Substitutions in a nanobody against a UBN2_3 domain-containing protein

The target was a UBN2_3 domain-containing protein from Pentapetalae.

Target sequence: MTNIKNWKFITLDIFGKNYLSWILDVKLHLSAKKLRHTIEEENIASNEERVTALIFLRHHIDDGLKYEYRTVENPLELWQNLNDRFEHLKVVVLPKALNDWSQLRLK

Starting nanobody, numbered sequentially along the chain: QVQLQESGGGLVQAGGSLRLSCAASGSISSDSAMGWYRQAPGKQREFVAISYREKTYYAGSVKGRFTISRDNAKNTVYLQMNSLEPEDTAVYYCNVMQGRADYWGQGTQVTVSA

The predicted pose of the binder on its target:
Amino acid sequence: MTNIKNWKFITLDIFGKNYLSWILDVKLHLSAKKLRHTIEEENIASNEERVTALIFLRHHIDDGLKYEYRTVENPLELWQNLNDRFEHLKVVVLPKALNDWSQLRLK
Amino acid sequence: QVQLQESGGGLVQAGGSLRLSCAASGSISSDSAMGWYRQAPGKQREFVAISYREKTYYAGSVKGRFTISRDNAKNTVYLQMNSLEPEDTAVYYCNVMQGRADYWGQGTQVTVSA
């Protein structure tokens, strides 16, 4: 059993505040479950693999997002829709404490 | 854009050791994950190990035998593979994830003979 099950996994915020870290968590957890291919283009995932990955994704997004995409039955499609929704958000800069230290000499 | 170059693969007898290296060129975010996946013939690509935010994670099948390490100054990730078994035979891929971007190396063959 991989240690990745102990990795904290925060659900995707309705406004995508944690989008970038959520992407990483999804990729890592699906990899550990041998389901990473279900969110890759041109995959040959079985129906059982697709359903398992879809349930996983729905369980790790905000309830409002789950409702909005409730008719999506393919994990790749859900993954792509969520990425299309949030990928235009800019990455939040480094934690404020670290950034503040790097800028001190400018004042 | 990130380009990845793996090295260190080869043929080794069971019980032996190999060290894989993956050098990344380009800008690597401090919030990136660097790691290793592998794919044996006829099998799906599977997770091996990853380094993220000073934490390391391993697939159960390699825990205790493989060690991932990372040199951020050189943008390089390493996989020390000890006590190799024939079941470890695969193409090993370096992976960098930063945001949505997912970068893969071309892979290096590791073959473990009985």

All structures and outcomes here were computed, and none was checked by experiment.

The first mutant, M97L in CDR3, ranked worse than the starting design, which served as the initial reference. The methionine had lain against target L24, K27 and L28, whereas the leucine version could not be placed reliably on the target. Leucine is also hydrophobic, so its shorter, branched shape may have been the problem.

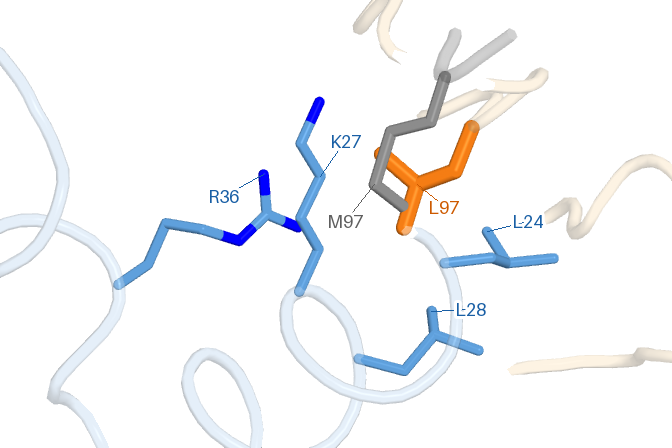
M97L beside target L24, K27, L28 and R36, with the old side chain gray, the new one orange and target residues blue. Dashes in these pictures mark polar contacts in a single prediction; some don't hold up in repeat predictions, and the text doesn't count them.

G99L, A101G and D102E, all in CDR3, together gave a predicted loss. Binder G99 and A101 had only grazed the target, but D102 had formed salt bridges with target K27 and R36. Glutamate keeps the charge while moving it outward, and leucine adds bulk. Either might have disturbed the loop, but no dependable complex emerged to show how.

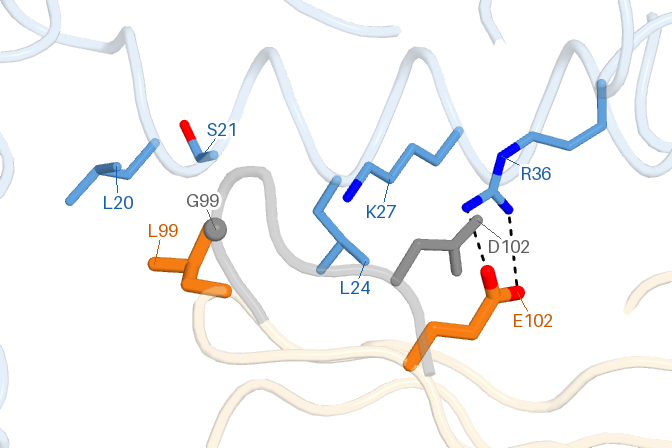
G99L and D102E with target L20, S21, L24, K27 and R36.

Pairing A33V in CDR1 with Y57I in CDR2 underperformed in silico. Binder A33 had rested on target L24, and Y57 on target I4 and W7. Both replacements branch close to the backbone, which can be awkward in a snug site, though the mutant's binding mode was too uncertain to confirm this.

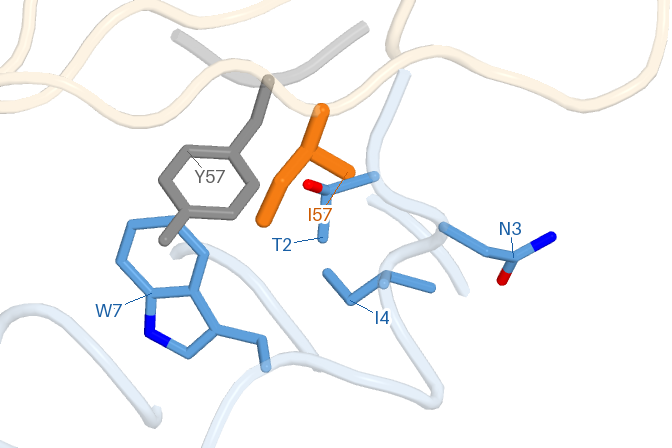
Y57I with target T2, N3, I4 and W7.

Y58V and A59M in CDR2, combined with G99I, ranked worse. The original CDR2 residues had brushed the target's N-terminus, and the glycine had skimmed target L20, I23 and K27. No trustworthy complex was predicted, and such light contacts did not explain the loss.

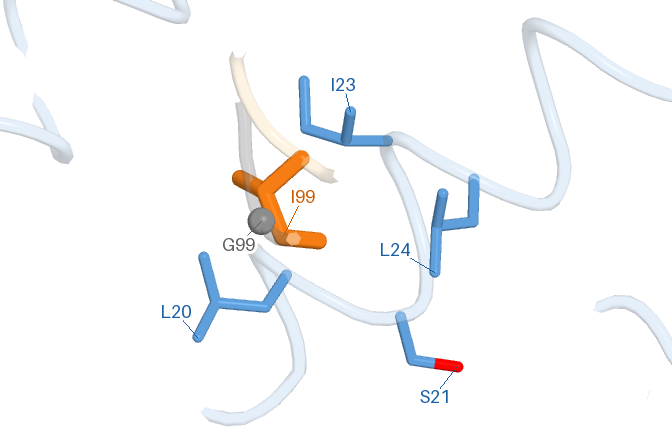
G99I with target L20, S21, I23 and L24.

The CDR2 pair Y52L and A59H was predicted to diminish binding. Binder Y52 had covered target W7 and L24, while A59 had hardly reached target T2. Losing the broad aromatic ring was a plausible cause, but the mutant had no reliable placement and the substitutions were not tested apart.

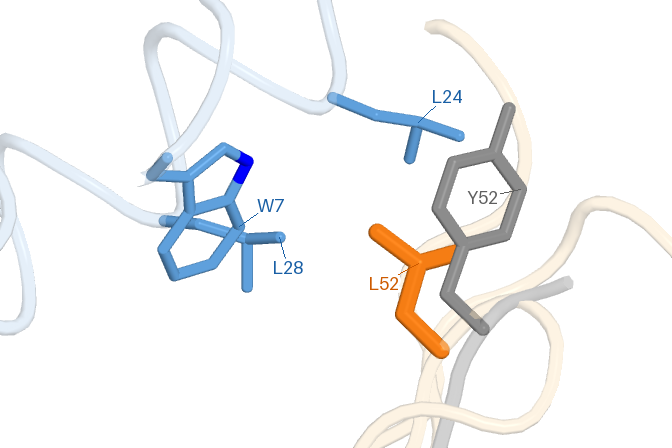
Y52L with target W7, L24 and L28.

I50T with T56P, also in CDR2, ranked better and became the reference. The smaller T50 kept its contact with target L28, and P56 came lightly against target T2. Elsewhere, binder A33 gained contact with target L28, while binder M97 lost target L24. Proline may have steadied the backbone beside the target's N-terminus, though its contribution was not isolated.

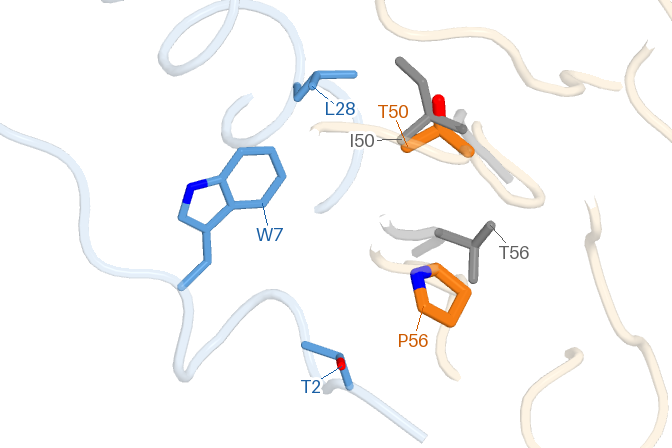
I50T and T56P with target T2, W7 and L28.

S30I in CDR1 plus Y52R left the ranking essentially unchanged, so neither was kept. Binder I30 reached target L94. The arginine retained target W7 and L24, gave up L28, hydrogen-bonded to S21 and replaced tyrosine's hydrogen bond to D25 with a salt bridge. Binder M97 regained target L24, but binder Y37 lost its hydrogen bond to target S31. The gains and losses apparently cancelled.

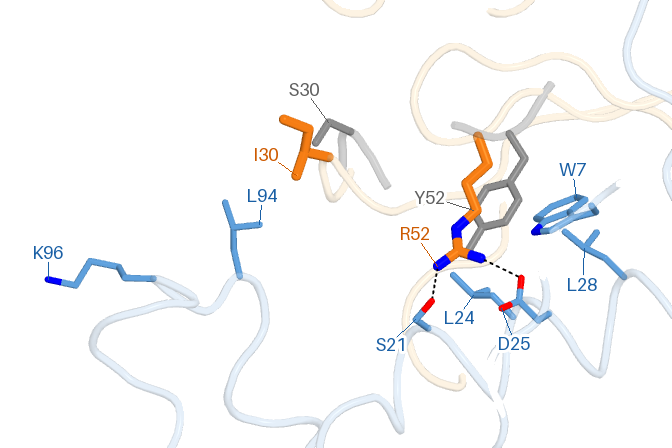
Y52R and S30I with target W7, S21, L24, D25, L28, L94 and K96.

A mutant carrying K55T and Y57L in CDR2 and Q98T in CDR3 outperformed the reference in silico and replaced it. Binder T55 now met target W7, L57 kept the tyrosine's contacts with target T2, I4 and W7, and binder T98 stayed peripheral. Binder Y58 also gained backbone-to-backbone hydrogen bonds with target T2 and I4. Smaller side chains perhaps let the two backbones pair, outweighing the contacts that binder Y37 and F47 lost with target S31.

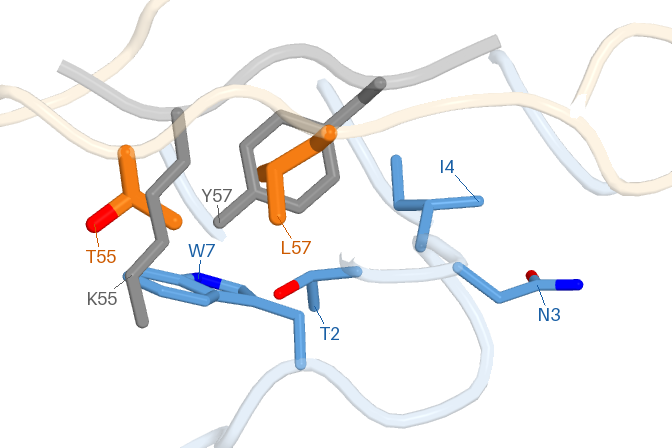
Y57L and K55T with target T2, N3, I4 and W7.

S29N in CDR1 together with M97F was expected to reduce affinity. Binder position 29 made no lasting contact either way. F97 kept target L28 but lost K27, against which binder D102 now settled. Taken with M97L, this suggested that a flexible, unbranched methionine fitted the target helix better than a branch or a ring.

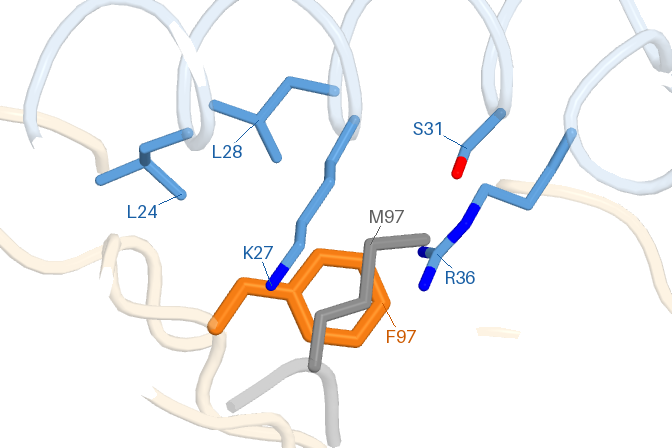
M97F with target L24, K27, L28, S31 and R36.

Y58E with the CDR3 substitution R100K produced a predicted gain, and both were carried forward. Binder E58 preserved the contact with target M1 and the backbone bonds to T2 and I4. Binder P56 added a backbone bond to target T2, and both it and framework I68 closed against target M1. K100 lost the arginine's salt bridge to target E87, so the more extensive N-terminal pairing seemed the likelier source of the gain.

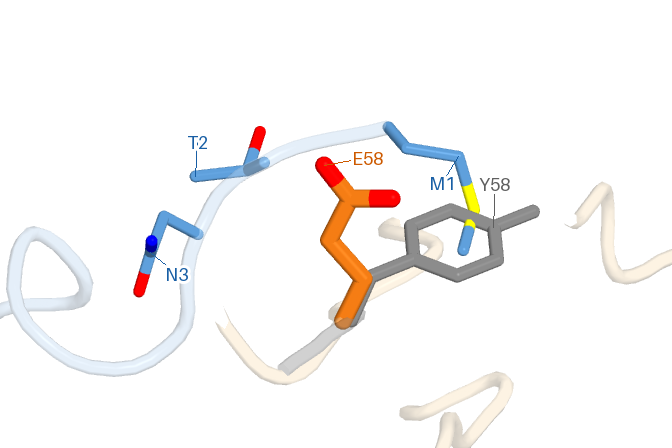
Y58E with target M1, T2 and N3.

Changing CDR2 by Y52F, R53H and P56V caused a large predicted loss, with no credible bound arrangement. Phenylalanine removed the hydroxyl with which binder Y52 had bonded to target D25, and valine removed the proline's constraint next to target M1 and T2. Binder R53 had made only glancing contacts. The first two effects looked more serious, but they could not be separated.

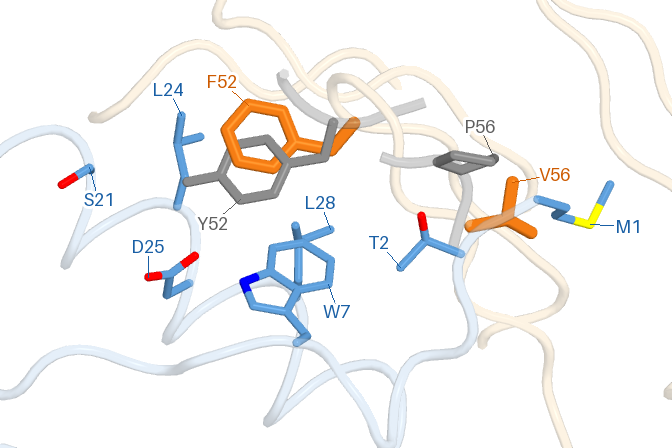
Y52F and P56V with target M1, T2, W7, S21, L24, D25 and L28.

The reversion E58Y, combined with D102S, ranked far worse and could not be positioned with any certainty. Serine lacks the charge that had tied binder D102 to target K27 and R36. Tyrosine at binder position 58 had supported a bound model earlier, which pointed toward the missing salt bridges, although the reversion may have contributed.

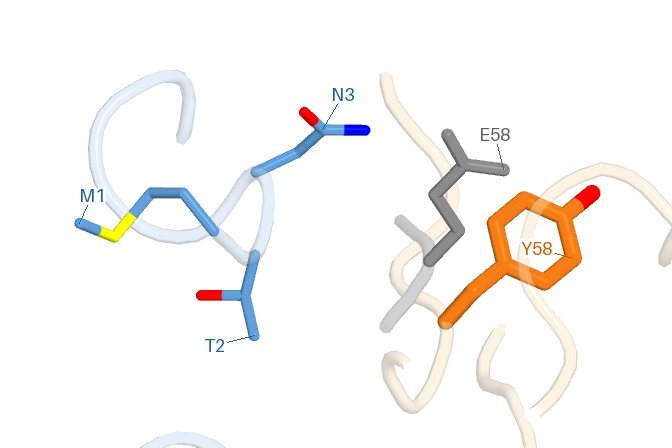
E58Y with target M1, T2 and N3.

Restoring both tyrosines, through L57Y and E58Y, underperformed in silico. The side chains still met the same target residues, but binder positions 56 and 58 lost their backbone bonds to the target's N-terminus, and binder I68 let go of target M1. Y58 had allowed backbone pairing when its neighbour was leucine, so the bulk of Y57 was the more probable obstacle.

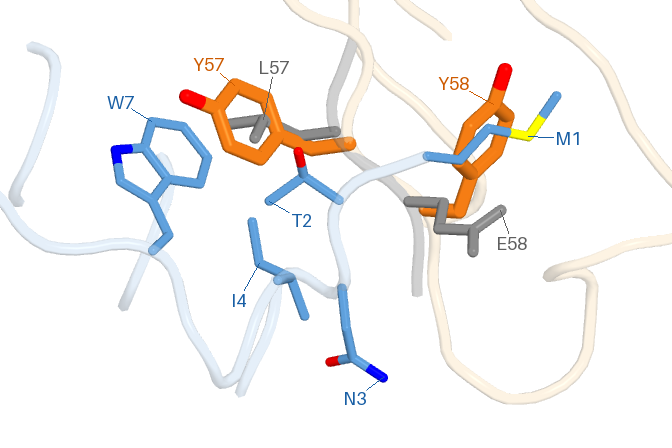
L57Y and E58Y with target M1, T2, N3, I4 and W7.

G99P on its own was predicted to boost binding and joined the reference. Where glycine had only skimmed the surface, the proline ring sat against target L20, I23 and L24. It probably covered this hydrophobic patch while stiffening CDR3. Leucine and isoleucine here had appeared in lower-ranked mutants, albeit with other substitutions, so hydrophobicity alone may not have been enough.

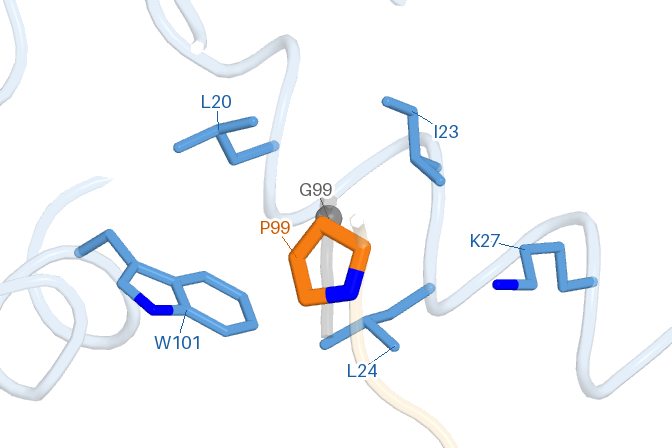
G99P with target L20, I23, L24, K27 and W101.

R53K and E54G in CDR2, along with K100R, were expected to enhance affinity, and all three were retained. Binder K53 hydrogen-bonded to target S21, while position 54 still had no stable contact. The restored R100 bonded to the backbone of target K90 and lay against V92, instead of returning to E87. Framework Q44 also gained a bond to the backbone of target K34. Any of these additions could have helped.

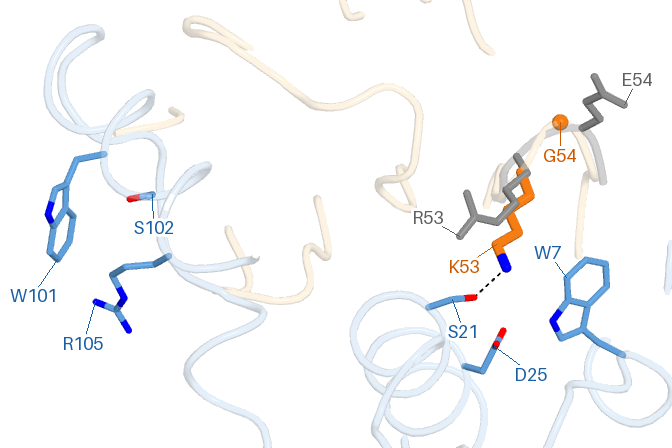
R53K and E54G with target W7, S21, D25, W101, S102 and R105.

S32H in CDR1 with D102N ranked far worse. Binder position 32 grazed target L24 both before and after. Asparagine, similar to aspartate in shape but neutral, lost the salt bridges to target K27 and R36, and the bond from binder Q44 to target K34 also disappeared. A new salt bridge between binder K53 and target D25 did not compensate. As with D102S, the missing charge was the likeliest explanation.

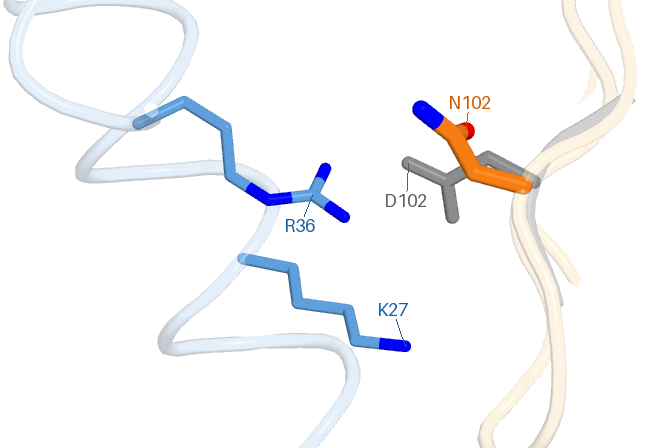
D102N with target K27 and R36.

The best design overall carried I50T, R53K, E54G, K55T, T56P, Y57L, Y58E, Q98T and G99P. It ranked far better than the start, and its interface was predicted with confidence.

Final sequence: QVQLQESGGGLVQAGGSLRLSCAASGSISSDSAMGWYRQAPGKQREFVATSYKGTPLEAGSVKGRFTISRDNAKNTVYLQMNSLEPEDTAVYYCNVMTPRADYWGQGTQVTVSA

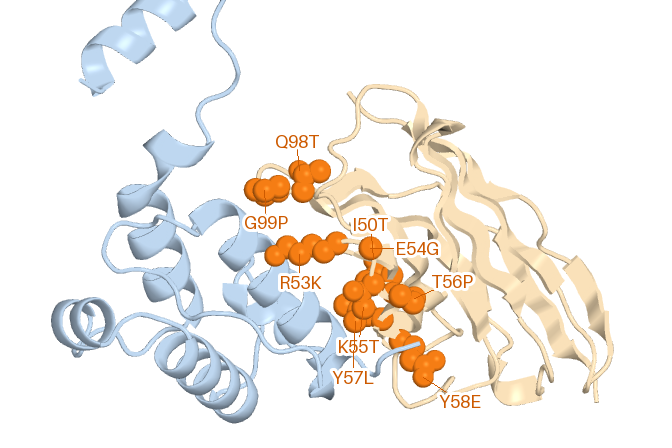
The whole final complex, with the target pale blue, the binder pale orange and side chains that differ from the start as orange spheres.

For this target, the predictions favored a CDR2 that paired its backbone with the target's N-terminus, at T2 and I4. Proline at binder position 56, leucine at 57 and glutamate at 58 suited that arrangement, with a small threonine at 55 against target W7. Position 52 did best with a side chain that could both cover target W7 and L24 and bond to D25. Tyrosine did so, and arginine ranked comparably when accompanied by S30I.

Along the target helix from L20 to L28, the predictions favored a flexible methionine at binder position 97 and a compact proline at 99, the only gain traced to a single substitution. Aspartate at 102 supplied the negative charge facing target K27 and R36. Binder K53 and R100 added hydrogen bonds, while the framework contributed aromatic contacts from Y37 and F47 and a salt bridge from E46 to target K34.

The clearest thing to avoid was a neutral residue at binder position 102, since both mutants with one suffered large predicted losses, as did the combination of Y52F, R53H and P56V. The predictions also disfavored leucine or phenylalanine at 52 or 97, a return to tyrosine at 57 and large aliphatic side chains at 99, though most of that evidence came from mutants with several substitutions.